User: The target is a coil-containing protein from an unclassified Caudoviricetes phage, possibly just one domain of it: MKKKGKTPEALKNRPTITERILPYYQGWNLLDTRRQFNDTGAQPSSISDILEVGRLLIGTETDDLYDFCSIYVIVEAAVLKELAEERKREIEKAKRKQKHG

The starting minibinder is: MDANEKIELALQLGEIIAYRKGKPISKEEKKRILEQLKEHVQEHGGDGDDDYKEFIKALDDEIKELE

Computed backbone of the complex, before any changes:
């Protein structure tokens, strides 16, 4: 039932960038350029930085900024967790390579 | 912004970011986004009205569909 209207296949080749999503995507690009890294990997953006970017891209409306910040934080956490999993996999490969070689 | 719009925006943003990196968004990444959204709503509280319950149900239904 639910796969009919929301199937990922409709977005498989090229995601649609609507007016609604555009400031979120622009926010990611700006914040990702400034991203800090440490020994554990890429670090999440601070709330201050997200709000600063949100004020630039969305404006000063409190409800709109709250939506921007909460959605961005959620998606960023998921993306960074995926990067962390990929990093772990690369470290494991390197360990196996050392033991093989 | 209503619950369905928030879900759709979060998934769309995740998909755009994955596409930019040259990878299609995985079911695991979509599930992770939805689980984080659910956790956020539960921690920061709806007022316990019917809209909150429908939001949690919508998230649970979407997560189940990815499994």

Where do they meet?

Expert: The binder's first two helices lie against a mostly helical surface. The target offers hydrophobic residues, including Tyr24, Trp28, Val75 and Val79, bordered by charged ones and a loop around Pro15. Nothing here is measured in a lab: structures and outcomes alike are computed.

User: Each swap is made in the binder's best design so far, the parent. Is Met1→Tyr predicted to gain or lose affinity?

Expert: It is predicted to lose it. At the binder's tip, Met1 rests on the target's Asp67 and Ile71. Tyrosine adds a backbone hydrogen bond to that aspartate but leaves the isoleucine, perhaps a poor trade. The parent stays.

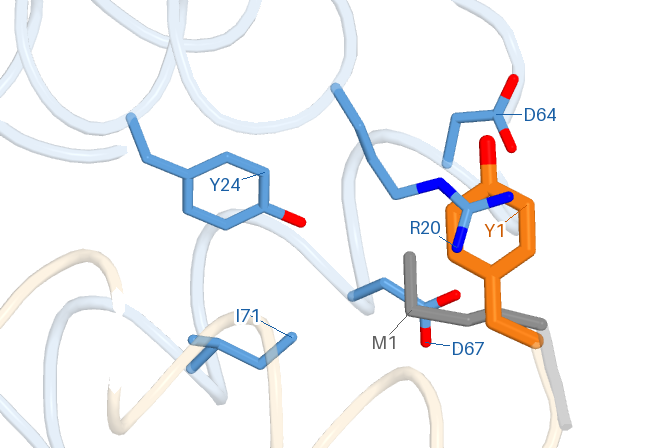
Met1→Tyr near the target's Asp67 and Ile71, with the old side chain gray, the new one orange and target residues blue. Here and below, any dashes link polar atoms that lie close in one sampled model; only those that persist from model to model count as bonds in the text.

User: Would Arg32→Met be worth keeping?

Expert: Not especially; predicted binding barely changes. This helix 2 position keeps touching the target's Ala78 and Lys81. Losing the salt bridge to target Glu82 may be offset by removing a positive charge beside that lysine.

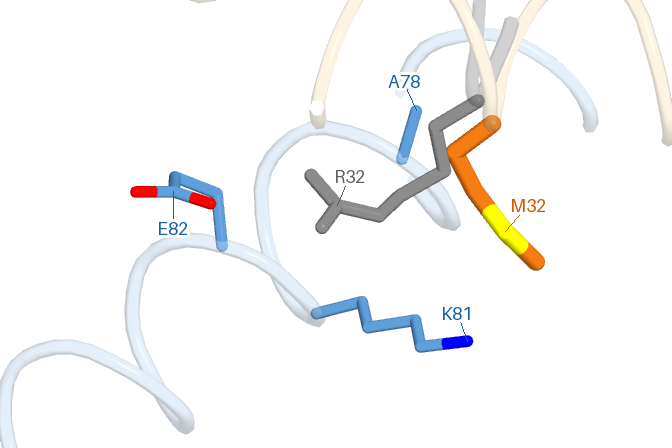
Arg32→Met with the target's Ala78, Lys81 and Glu82.

User: Is Ile17→Leu + Lys30→Arg a stronger or weaker binder than the parent?

Expert: Far weaker by prediction, with no reliable docking. Ile17, in helix 1, sits against the target's Trp28 and Val79, while Lys30 has no lasting contact. Leucine's different branching could spoil that fit, but neither swap is tested alone.

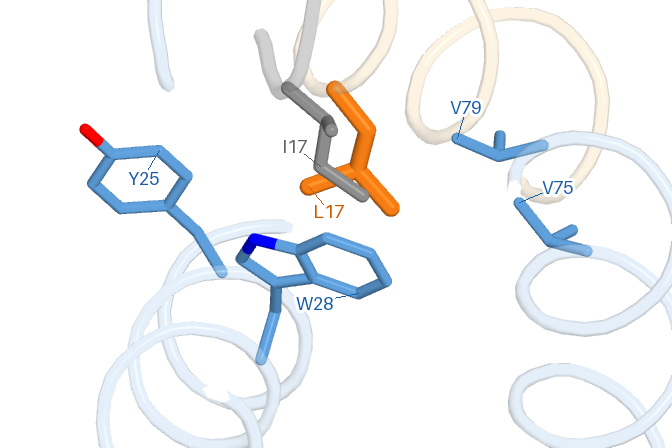
Ile17→Leu with the target's Trp28 and Val79.

User: Would Ile16→Met hurt the binder's grip?

Expert: No, it is expected to hold steady. Methionine keeps helix 1 against the target's Ile21 and Tyr25 while letting go of its Pro15, suggesting some latitude in hydrophobic shape. Ile16 stays.

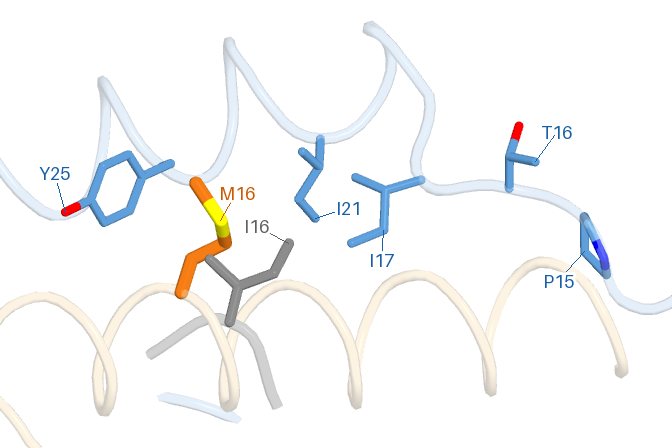
Ile16→Met with the target's Pro15, Ile21 and Tyr25.

User: Does Glu65→Asp impair binding?

Expert: No, predicted binding is intact. Neither acid makes a steady contact from this spot in helix 3, and the parent is unchanged.

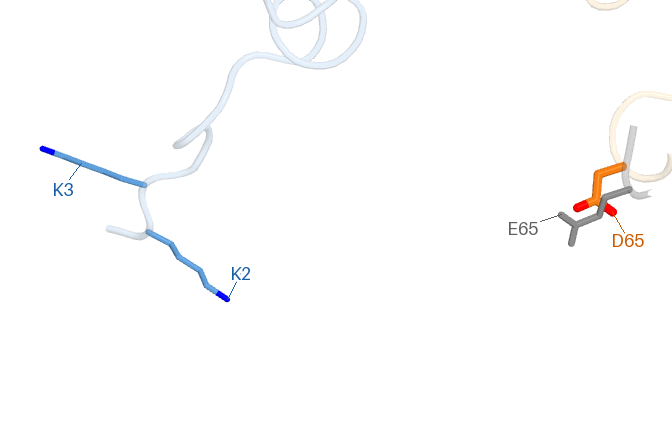
Glu65→Asp with the target's Lys2 and Lys3.

User: Should Lys23→Leu gain or lose predicted affinity?

Expert: It is expected to lose. From the loop after helix 1, Lys23 forms a salt bridge with the target's Glu86. Leucine touches that glutamate and target Leu83, but apparently cannot make up for the charge pair.

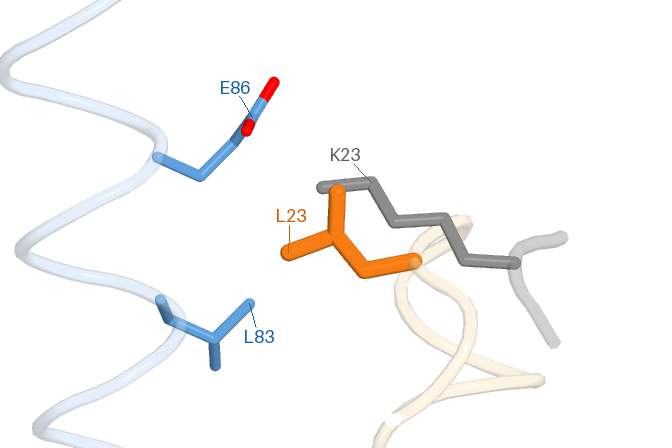
Lys23→Leu with the target's Leu83 and Glu86.

User: Would Leu13→Glu be worth adopting?

Expert: No, predicted binding falls sharply, and no convincing complex forms. Leu13 nestles against the target's Tyr24, Tyr25 and Val75, where burying a charge is probably costly.

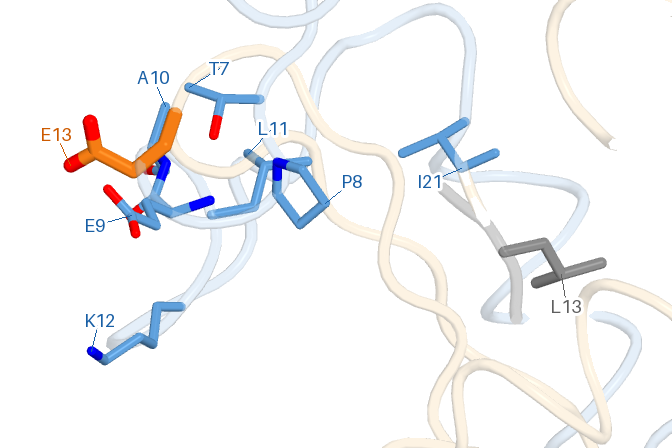
Leu13→Glu overlaid on the parent's pose, with target residues including Leu11, Lys12 and Ile21.

User: Does Leu13→Phe make a stronger binder or a weaker one?

Expert: A stronger one, as modelled. The ring keeps the target's Tyr24 and Val75, gives up its Tyr25 and reaches its Trp28 and Tyr72, probably filling this aromatic pocket better. This variant becomes the parent.

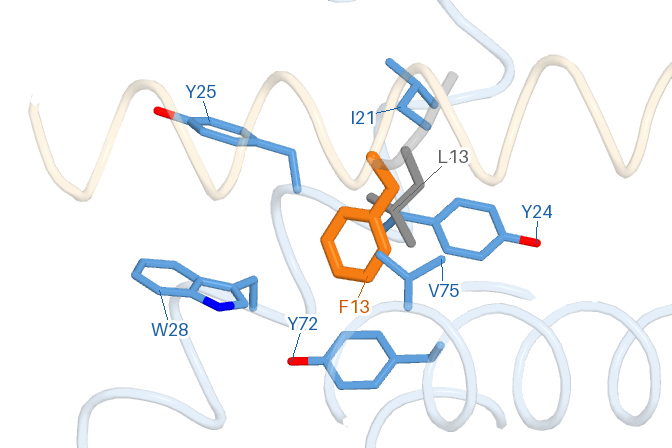
Leu13→Phe with the target's Tyr24, Tyr25, Trp28, Tyr72 and Val75.

User: Would Leu9→Tyr + Lys21→Glu loosen the grip?

Expert: Yes, the predicted loss is large. Tyr9 keeps leucine's contacts with the target's Arg20, Ile21 and Tyr24, adds its Ile71 and hydrogen-bonds to the arginine. Binder position 21 still touches target Leu83. These contacts don't explain the drop; either added bulk or reversed charge in helix 1 could.

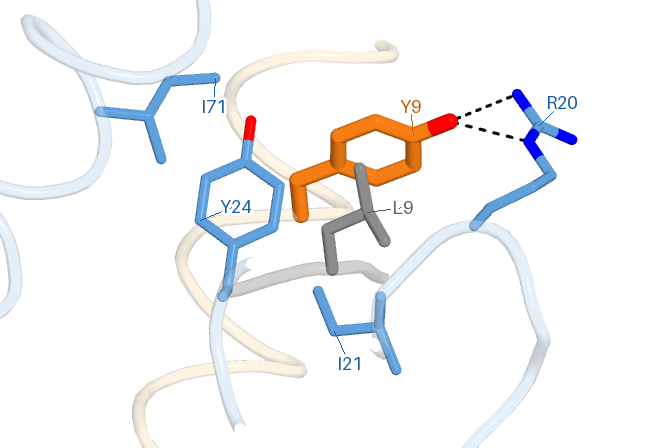
Leu9→Tyr with the target's Arg20, Ile21, Tyr24 and Ile71.

User: Is binding impaired by Phe13→Ala?

Expert: Yes, severely in the prediction, which finds no dependable pose. A methyl group presumably leaves the ring's pocket nearly empty.

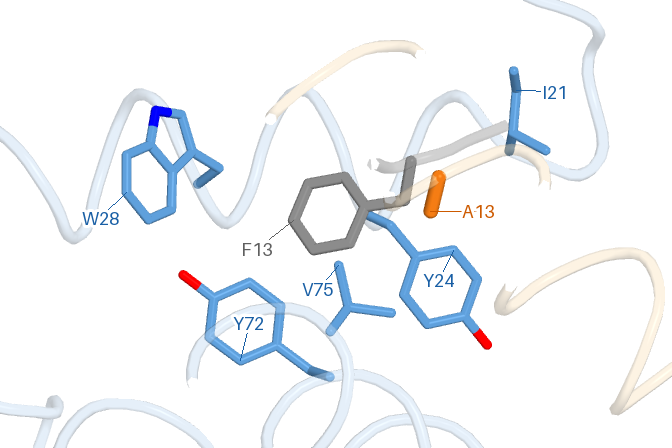
Phe13→Ala with the target's Tyr24, Trp28, Tyr72 and Val75.

User: Is Glu15→Gln + Gln36→Glu likely to raise or lower predicted affinity?

Expert: It is predicted to lower it. Position 15 loses its faint touch on the target's Pro15. Position 36, in helix 2, still grazes target Ile74 and now brushes Ala78 and Lys81 there too. Such light contacts neither explain the loss nor single out a swap.

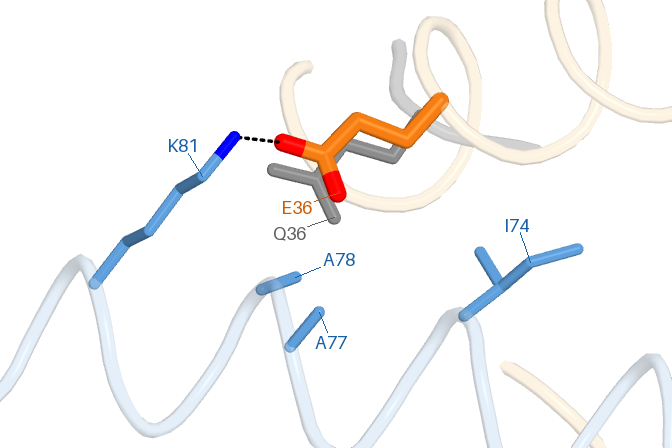
Gln36→Glu with the target's Ile74, Ala78 and Lys81.

User: Would Glu15→Tyr be one to keep?

Expert: No, computed binding declines steeply. Tyrosine lies more fully on the target's Pro15 and hydrogen-bonds to the backbone of its Asn13. The contacts look favorable and leave the result unexplained.

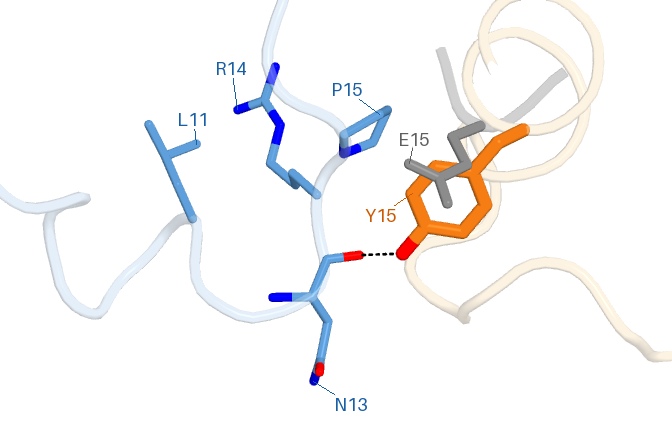
Glu15→Tyr with the target's Asn13, Arg14 and Pro15.

User: Which describes Phe13→Val + Glu28→Lys, stronger or weaker?

Expert: Much weaker, by prediction, with no settled placement. Glu28, in helix 2, only skims the target's Glu82, whereas Phe13 fills the pocket. Given the alanine result, valine is the likelier cause, though the pair isn't separated.

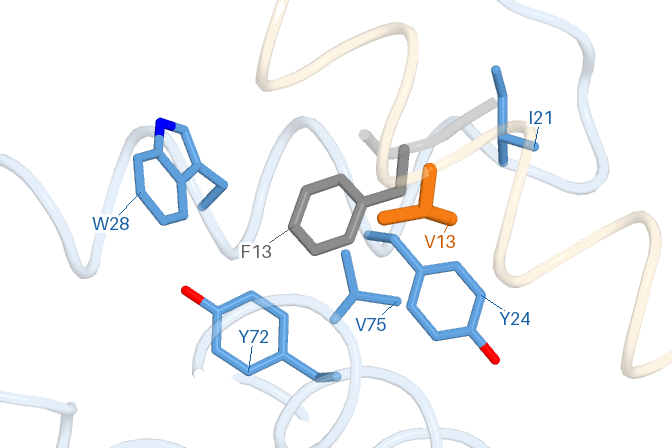
Phe13→Val with the target's Tyr24, Trp28, Tyr72 and Val75.

User: Would Arg32→Trp hurt the grip?

Expert: Yes, it is expected to weaken binding. In this parent, Arg32 pairs with the target's Glu82 and Glu85. Tryptophan loses both and lies on target Ala77, Ala78 and Lys81. Since uncharged methionine is tolerated in the earlier parent, the ring's bulk may matter as well as the lost charge.

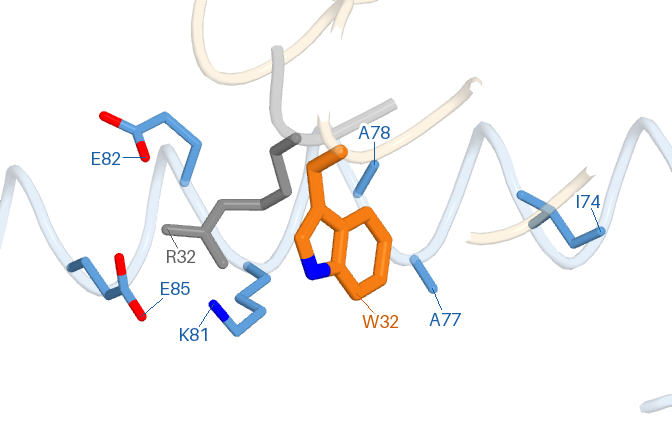
Arg32→Trp with the target's Ala77, Ala78, Lys81, Glu82 and Glu85.

User: Does Glu28→Arg impair binding?

Expert: No, it improves predicted binding. Arginine settles against the target's Glu82, replacing an acid near an acid with a complementary charge. That seems to outweigh its closeness to target Arg89. This is the new parent.

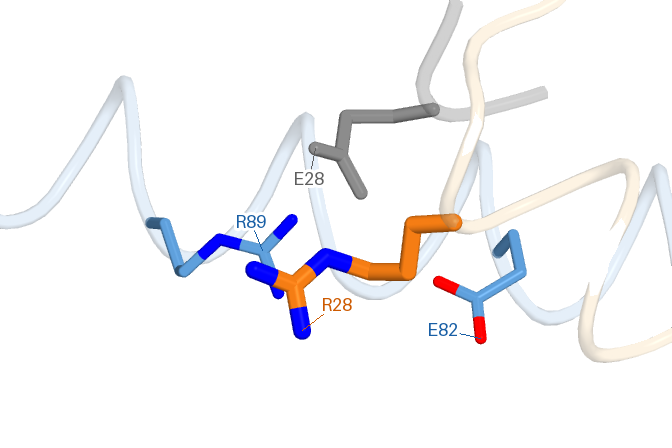
Glu28→Arg with the target's Glu82 and Arg89.

User: Should Leu9→Val + Arg20→Lys gain or lose predicted affinity?

Expert: It is expected to gain, and both swaps carry forward. Val9 stays on the target's Arg20 and Tyr24, exchanging its Ile21 for Ile71. Binder Lys20 keeps the hydrogen bond to target Asn29, and lies on target Tyr25 and Trp28 instead of hydrogen-bonding to that tyrosine. Smaller side chains may seat helix 1 better, but neither earns the credit alone.

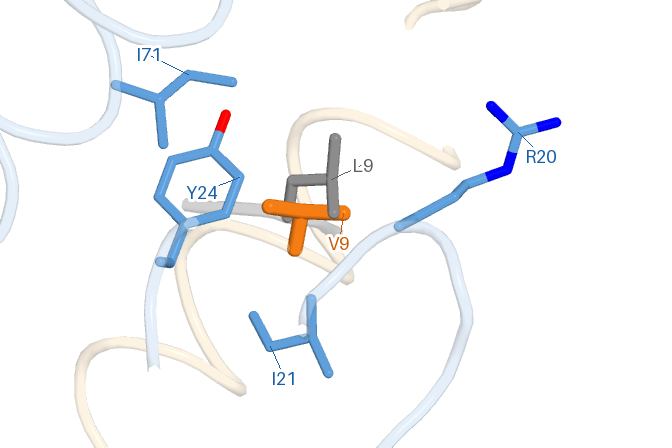
Leu9→Val with the target's Arg20, Ile21, Tyr24 and Ile71.

User: Would Pro24→Gln + Glu29→Leu be worth keeping?

Expert: Yes, predicted binding improves, so both are kept. In the loop, Gln24 grazes the target's Leu11 and Asn13, where proline has no steady contact. In helix 2, Leu29 still touches target Glu82 and adds its Val79, while binder Arg28 gains a salt bridge to that glutamate. Replacing an acid with hydrophobic packing plausibly helps, though the loop swap may contribute.

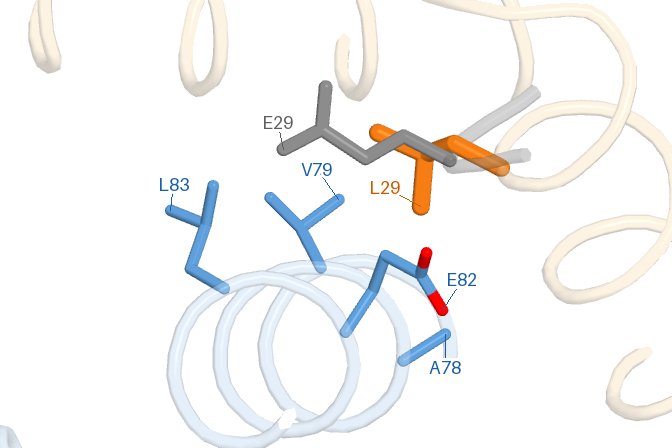
Glu29→Leu with the target's Val79 and Glu82.

User: Which design comes out best, and what does this target want?

Expert: That last variant, predicted to bind far better than the start, with a confidently modelled interface: MDANEKIEVALQFGEIIAYKKGKQISKRLKKRILEQLKEHVQEHGGDGDDDYKEFIKALDDEIKELE

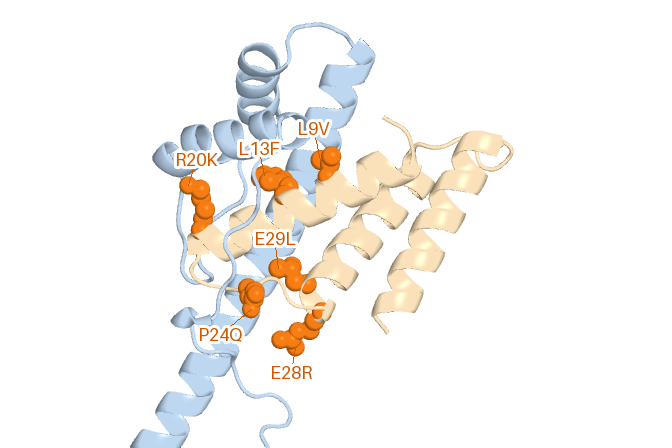
The final complex, target pale blue and binder pale orange, with side chains changed from the start as orange spheres.

The predictions favor a hydrophobic helix 1 face centered on binder Phe13, which fills the pocket formed by the target's Tyr24, Trp28, Tyr72 and Val75. Binder Ile17 and Ile16 flank it, and methionine also serves at 16. Binder Val9 and Lys20 are favored as a pair.

Around that core, they favor positive binder residues facing the target's acids: Lys23 at Glu86, Arg28 at Glu82 and, less critically, Arg32 at Glu82 and Glu85. Binder Leu29, introduced together with Gln24, extends the hydrophobic contact.

They disfavor a small or acidic residue at binder position 13, leucine at 23, and large rings at 1, 15 and 32. Extra contacts alone do not guarantee better predicted binding.